# Side-chain swaps in a nanobody against methylmalonyl-CoA epimerase

The target is methylmalonyl-CoA epimerase from Bacteroidota.

Target sequence: MRKIEHLGIAVKDLGKSNELFSRLFGQEAYKVEKVEGEAVVTSFFQIGDVKIELLEAASEDSAIAKFIDKRSEGIHHVAFAVDDIYAEMDRLKKEGFELLNDIPKRGADHKLVVFLHPRSTNGVLVELCQDMGGGSSIK

Starting nanobody, numbered sequentially along the chain: EVQLVESGGGLVQPGRSLTLSCAASGFDASDYPSGWYRQAPGKQRELVAVIDGDLAAEADSVKGRFTISRDNAKNSIYLQMNSLRPEDTALYYCAAQEHPDYKLYWGQGTQVTVSS

The two are predicted to dock like this:
Amino acid sequence: MRKIEHLGIAVKDLGKSNELFSRLFGQEAYKVEKVEGEAVVTSFFQIGDVKIELLEAASEDSAIAKFIDKRSEGIHHVAFAVDDIYAEMDRLKKEGFELLNDIPKRGADHKLVVFLHPRSTNGVLVELCQDMGGGSSIK
Amino acid sequence: EVQLVESGGGLVQPGRSLTLSCAASGFDASDYPSGWYRQAPGKQRELVAVIDGDLAAEADSVKGRFTISRDNAKNSIYLQMNSLRPEDTALYYCAAQEHPDYKLYWGQGTQVTVSS
């Protein structure tokens, strides 16, 4: 793992939370993206080398909707940047961690993502993410 | 019922190419993360390539040689394997994973053998 890439924060109303966090950070969100695979809409703030992602559920099927239903708004997950997600998945399985998804999936911001099951990590939802740079192979 | 059926495996010489196909039925392959795994004798199953939406990626061990793709009209996922090496010899599995409960579906596998 190279660095903390982002914190994901579950929010009920992205418009209100964008305004709130813009005042907190003294800057506007630099991008808003719908992540269909996760059924969320995400606002992005850059704080030093770390992103803050505000996550609003796009449907009741979203993990964010389920999180808010059980725990209310708050920090949903922490994401770590990796250079080779396939190698990190193998290493973490050997170390005894449990993965939620066995096939890395599309996350926000053109990243390939995998989640660890929180029961392997003291109740913390951990994401691994790899920057794919544009999202398609021409090779 | 969800089914994944692989085809296109075989015996080939090093340096040659193969295209693996995975026909999906019982679900729309474009809606779920999908990929190819392989398992060599005596080794653990390893993820080779994934595709989800417009994002496709291949493992470093095969990058530049293998390319994953999808044909939504045929509900099929492909693995183009070029410049094959003996270490690519394995049983290749197609897989797809459901979003809400992480249920993982496997095909039966197709054998690829690379030998001179």

All structures and outcomes here are computed predictions, and none has been confirmed by experiment.

## 1. D54G

Problem: Asp54, in the binder's CDR2, forms a salt bridge with the target's Arg106. What happens when D54G removes the side chain?

Solution: The swap is predicted to be tolerated, and the starting design remains the parent, the best design so far. Gly54 only grazes target Arg106, Ser137 and Ile138, while binder His99 gains a hydrogen bond to target Lys105. The salt bridge may be worth little, as is common where water competes for the charges.

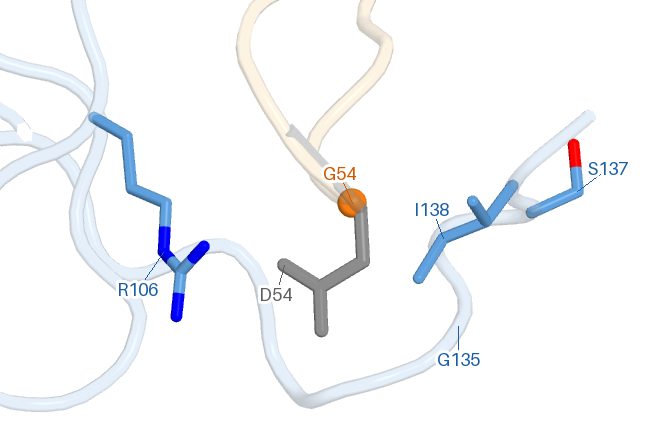
D54G beside Arg106, Ser137 and Ile138, with the old side chain in gray, the new residue in orange and the target's residues in blue. Each close-up shows one of several predicted models, with close polar atoms joined by dashes; only those that persist from model to model count as bonds in the text.

## 2. Q97R

Problem: Gln97 in CDR3 lies against target Asn101 and Ile103, and hydrogen-bonds to the Asp102 side chain and the backbone of Asp102 and Ile103. How does Q97R fare?

Solution: It scores far below the parent, and the variant cannot be placed reliably on the target. Despite the nearby negative charge, arginine probably cannot reproduce the shorter amide's hydrogen bonds.

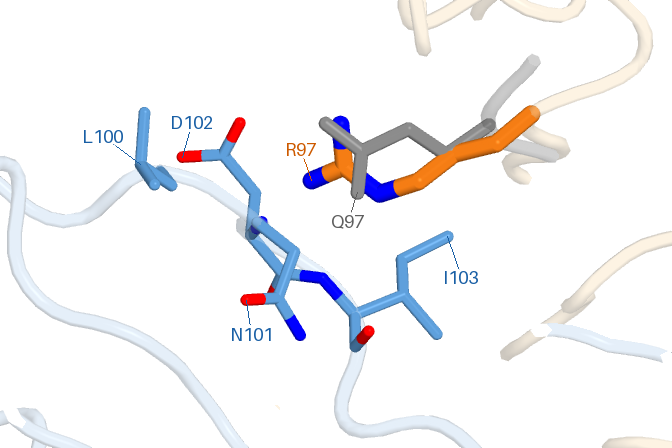
Q97R laid onto the parent's pose, near target Asn101, Asp102 and Ile103.

## 3. L55Q

Problem: Leu55 in CDR2 rests on target Arg106, Leu112 and Met132. What does L55Q, similar in size but polar, do here?

Solution: The swap is predicted to be severely damaging. No trustworthy binding arrangement emerges, perhaps because an amide is a poor partner for the nonpolar Leu112 and Met132.

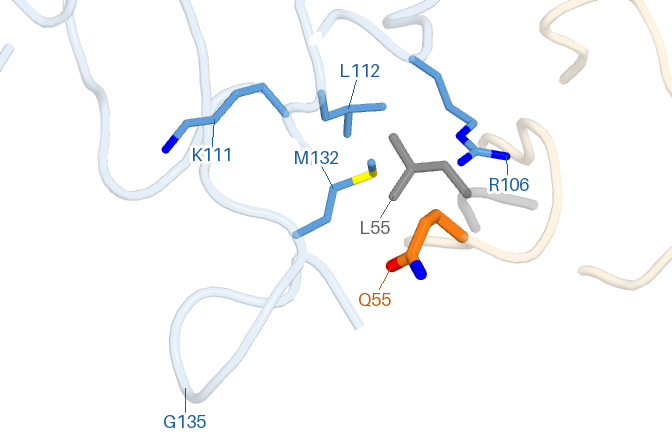
L55Q among target Arg106, Leu112 and Met132.

## 4. P33L

Problem: Pro33 in CDR1 contacts target Ile103 and Lys105. What follows when P33L puts a larger hydrophobic side chain there?

Solution: This variant scores below the parent, and its position on the target is uncertain. A plausible reading is that leucine needs more room than the site offers.

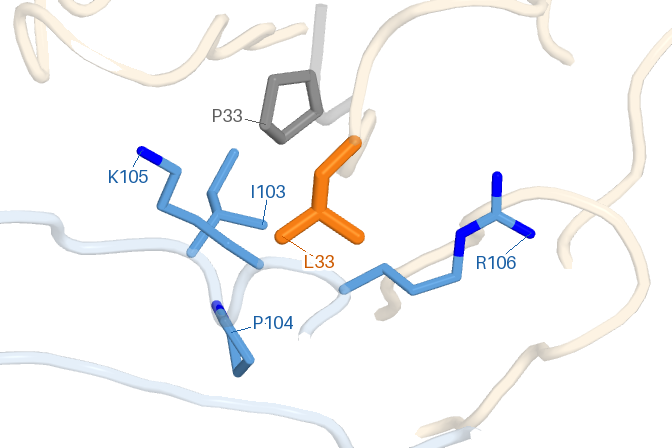
P33L next to target Ile103 and Lys105.

## 5. L55S

Problem: L55S puts a small hydroxyl side chain where binder Leu55 meets target Arg106, Leu112 and Met132. How does it compare with the parent?

Solution: It scores far below, with no dependable model of the complex. Two polar residues of different sizes both do badly here, which suggests that the patch calls for hydrophobic contact.

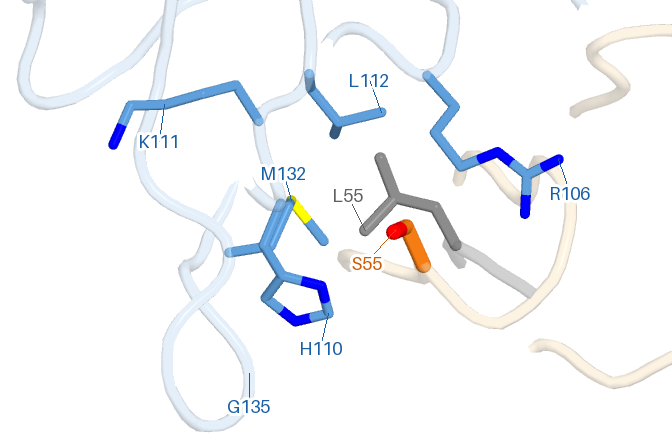
L55S facing target Arg106, Leu112 and Met132.

## 6. A96P

Problem: Ala96 in CDR3 makes only glancing contact with target Ile103. What is the effect of A96P?

Solution: The predicted damage is large, and the docking becomes unreliable. So slight a contact cannot explain this. Proline restricts the backbone and removes its amide hydrogen, so it may distort the base of CDR3 beside Gln97.

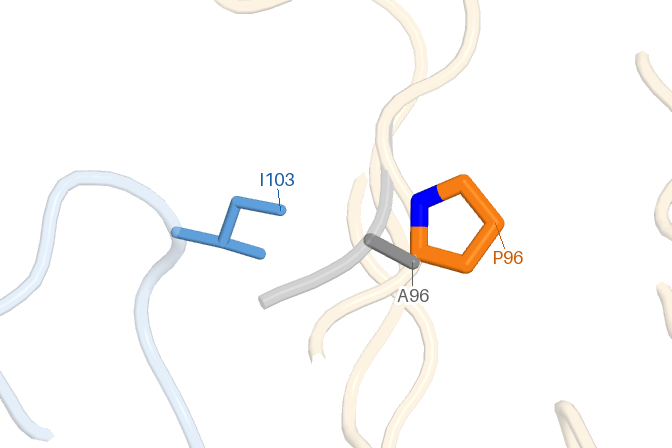
A96P overlaid on the parent's pose, with target Ile103.

## 7. D54S

Problem: Binder Asp54 still pairs with target Arg106. What if D54S keeps the position polar but drops the charge?

Solution: The variant scores about level with the parent, which is kept. Ser54 hardly reaches Arg106, a further hint that the salt bridge is dispensable.

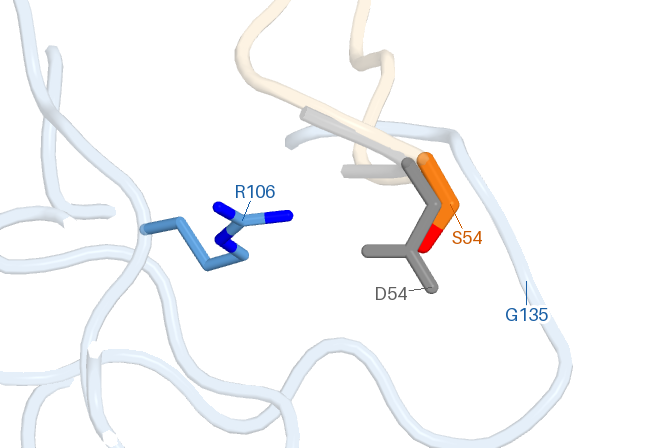
D54S near target Arg106 and Gly135.

## 8. D54L

Problem: D54L trades the same partner of target Arg106 for a branched hydrocarbon. Where does this variant land?

Solution: It lands below the parent, without a convincing placement. Since glycine and serine also lack the charge, the likelier cause is leucine's bulk or hydrophobicity in this part of CDR2.

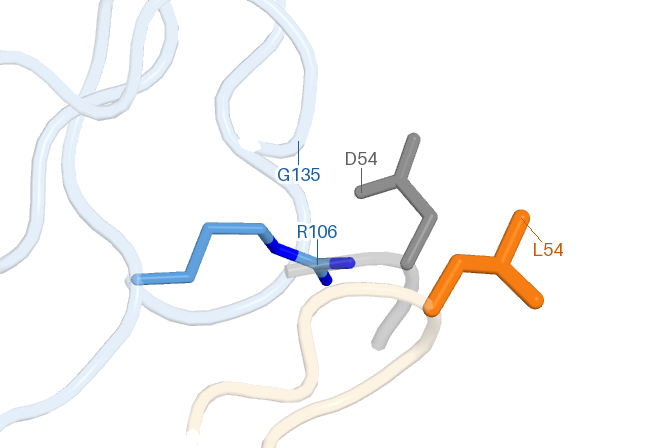
D54L near target Arg106 and Gly135.

## 9. P33A

Problem: P33A shrinks the CDR1 proline that touches target Ile103 and Lys105. What comes of it?

Solution: The swap is predicted to be advantageous, and this variant becomes the parent. Ala33 keeps both contacts. Binder Tyr37 now meets target Ile103, and binder His99 gains a backbone hydrogen bond with target Lys105. A smaller residue may let the surrounding surfaces settle together.

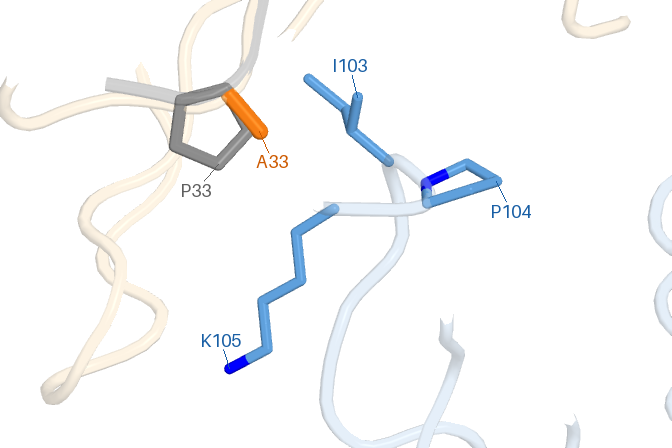
P33A against target Ile103, Pro104 and Lys105.

## 10. P100I

Problem: Pro100 in CDR3 just brushes target Asp61. How does P100I change the picture?

Solution: It scores above the parent and is carried forward. Ile100 lies against target Glu38 and Asp61. The gain may come from its longer reach, from freeing the backbone of proline's ring, or from both.

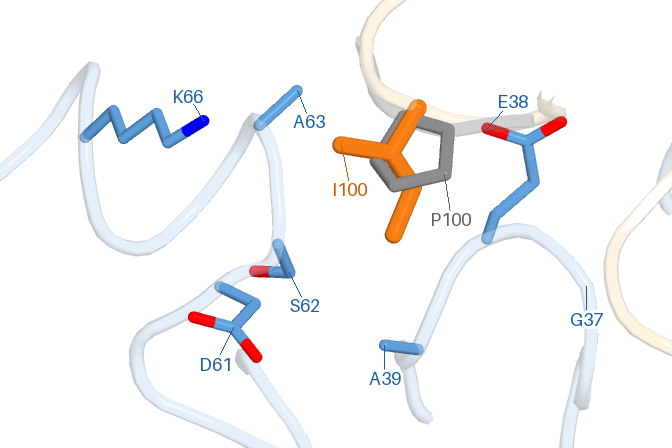
P100I with target Glu38, Asp61 and Lys66.

## 11. I100Y

Problem: With binder Ile100 now against target Glu38 and Asp61, what does the aromatic ring of I100Y bring?

Solution: The swap is predicted to be damaging, so isoleucine stays. Tyr100 contacts target Glu38, Ala39 and Asp61 and hydrogen-bonds to the Glu36 backbone, but binder Asp101 loses its salt bridge to target Lys66. The rigid ring may shift the loop at a cost its new contacts do not repay.

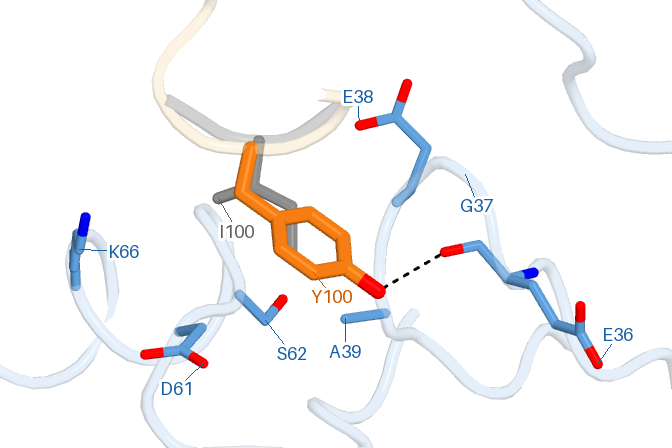
I100Y among target Glu36, Glu38, Ala39, Asp61 and Lys66.

## 12. H99Q

Problem: His99 in CDR3 leans on target Gly37 and Lys105 and shares a backbone hydrogen bond with the latter. How does H99Q perform?

Solution: It scores below the parent. Gln99 retains the hydrogen bond and the Gly37 contact but no longer packs against Lys105, suggesting that histidine's flat ring is a better surface for that lysine.

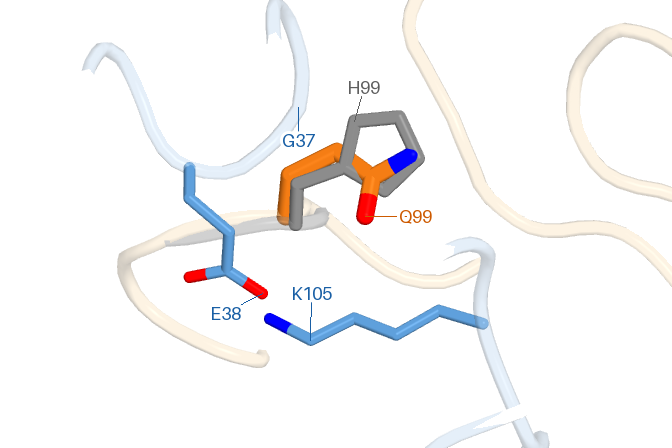
H99Q beside target Gly37 and Lys105.

## 13. D52E

Problem: Asp52 in CDR2 touches target Lys105 and Arg106 and hydrogen-bonds to the Arg106 backbone. D52E keeps the charge and adds a methylene. What results?

Solution: The prediction is that the swap is damaging. Glu52 holds on to Arg106 but gives up Lys105. Binder Tyr37 also loses contact with target Ile103, although binder His99 gains a hydrogen bond to target Glu38. The shorter acid seems to fit more closely.

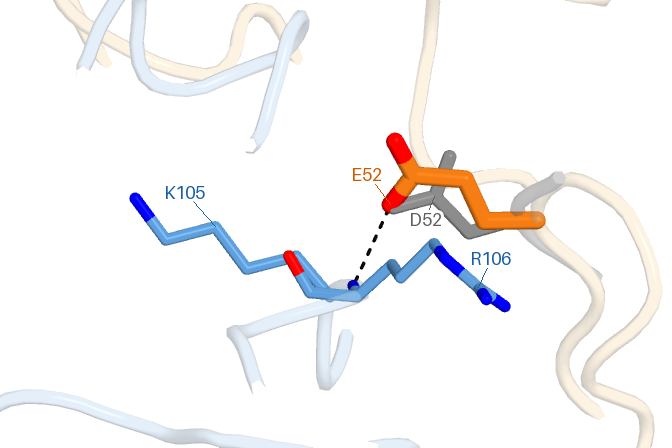
D52E next to target Lys105 and Arg106.

## 14. Q97M

Problem: Binder Gln97 sits against target Asn101 and Ile103, with hydrogen bonds to Asp102 and Ile103. What about Q97M, similar in length but nonpolar?

Solution: This variant scores below the parent. Met97 contacts target Asn101, Ile103 and Lys105, but the hydrogen bonds vanish. Binder Tyr102 gains contact with Lys105, while binder Ala33 loses Ile103. Packing apparently cannot stand in for an amide that satisfies the target's backbone.

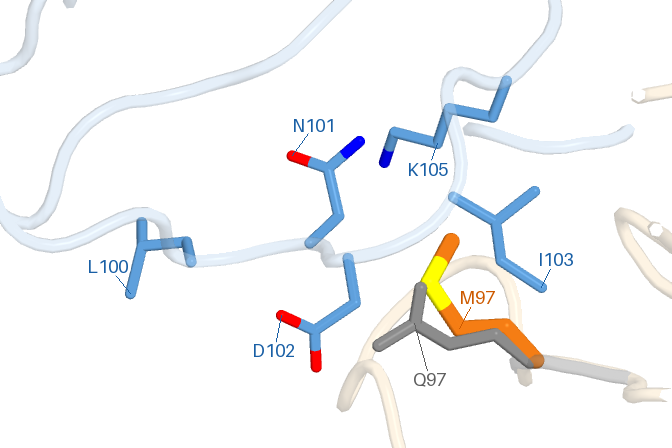
Q97M along target Asn101, Asp102, Ile103 and Lys105.

## 15. A57S

Problem: In the current parent, Ala57 of CDR2 only skims target Tyr86, Leu112 and Met132. What does adding a hydroxyl through A57S do?

Solution: It is predicted to be advantageous and gives the new parent. Ser57 packs against target Tyr86 and hydrogen-bonds to it through both backbone and side chain. Binder Glu58 adds a backbone hydrogen bond to Tyr86, and binder Leu47 reaches target Met89.

Meanwhile, binder Tyr37 and Val50 lose their packing against target Ile103 and Tyr86, respectively, and binder Gln97 loses its bond to the side chain of target Asp102. The polar network around Tyr86 probably outweighs these losses.

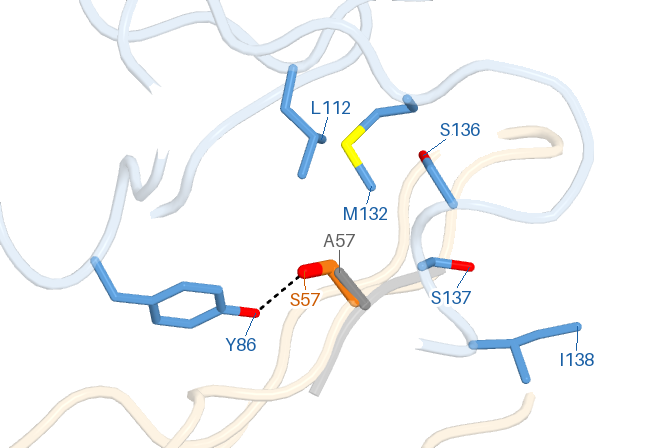
A57S with target Tyr86, Leu112 and Met132.

## 16. I100R

Problem: Binder Ile100 touches two acidic target residues, Glu38 and Asp61. What happens when I100R brings in a positive charge?

Solution: The swap is predicted to be tolerated, with no clear gain, so the parent keeps isoleucine. Arg100 forms a salt bridge with target Asp61, hydrogen-bonds to the Gly37 backbone and contacts Glu38 and Ala39. As with tyrosine, binder Asp101 loses its bridge to target Lys66, but here the new charge pair may compensate.

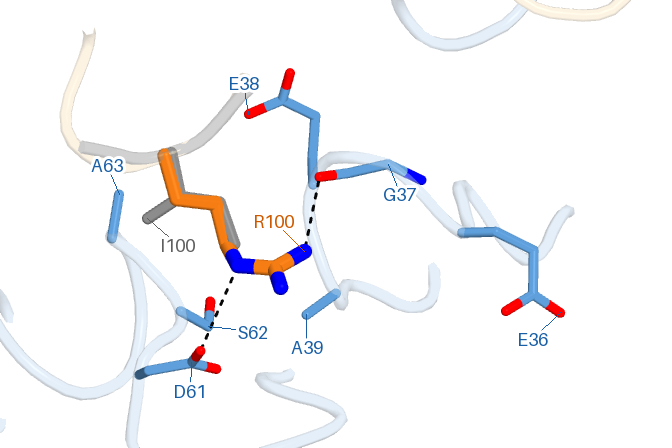
I100R among target Gly37, Glu38, Ala39 and Asp61.

## What the predictions favor

The best design carries P33A, P100I and A57S. It scores far above the start, and its interface is predicted with confidence.

Final sequence: EVQLVESGGGLVQPGRSLTLSCAASGFDASDYASGWYRQAPGKQRELVAVIDGDLASEADSVKGRFTISRDNAKNSIYLQMNSLRPEDTALYYCAAQEHIDYKLYWGQGTQVTVSS

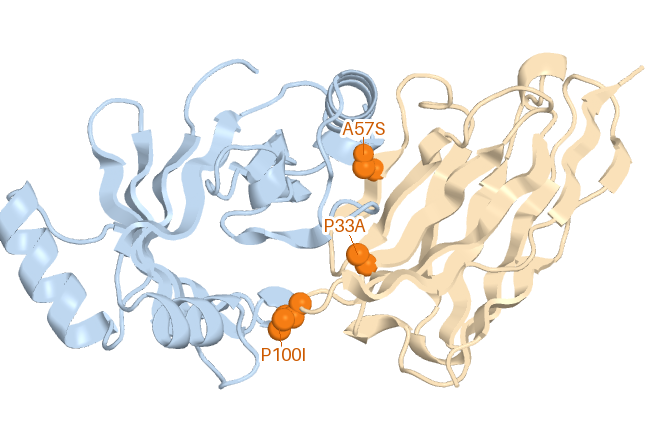
The final complex, with the target in pale blue, the binder in pale orange and the side chains that differ from the start as orange spheres.

The modelled interface centers on the target's stretch from Leu100 to Arg106. Along it, the predictions favor a binder with a small Ala33, a short acidic Asp52, a His99 ring against the lysine, and a Gln97 amide bonded to the target's backbone. Binder Tyr37, Leu47, Val50, Tyr102 and Leu104 also line this stretch, though no variant tests them.

Around that center, they favor hydrophobic Leu55 against target Leu112 and Met132, and the Ser57 hydroxyl at target Tyr86. Binder position 100 does about equally well with isoleucine or arginine, and position 54 accepts aspartate, serine or glycine.

The predictions weigh most heavily against polar residues at binder position 55, proline at 96 and arginine at 97. They also disfavor leucine at 33 or 54, glutamate at 52, methionine at 97, glutamine at 99 and tyrosine at 100.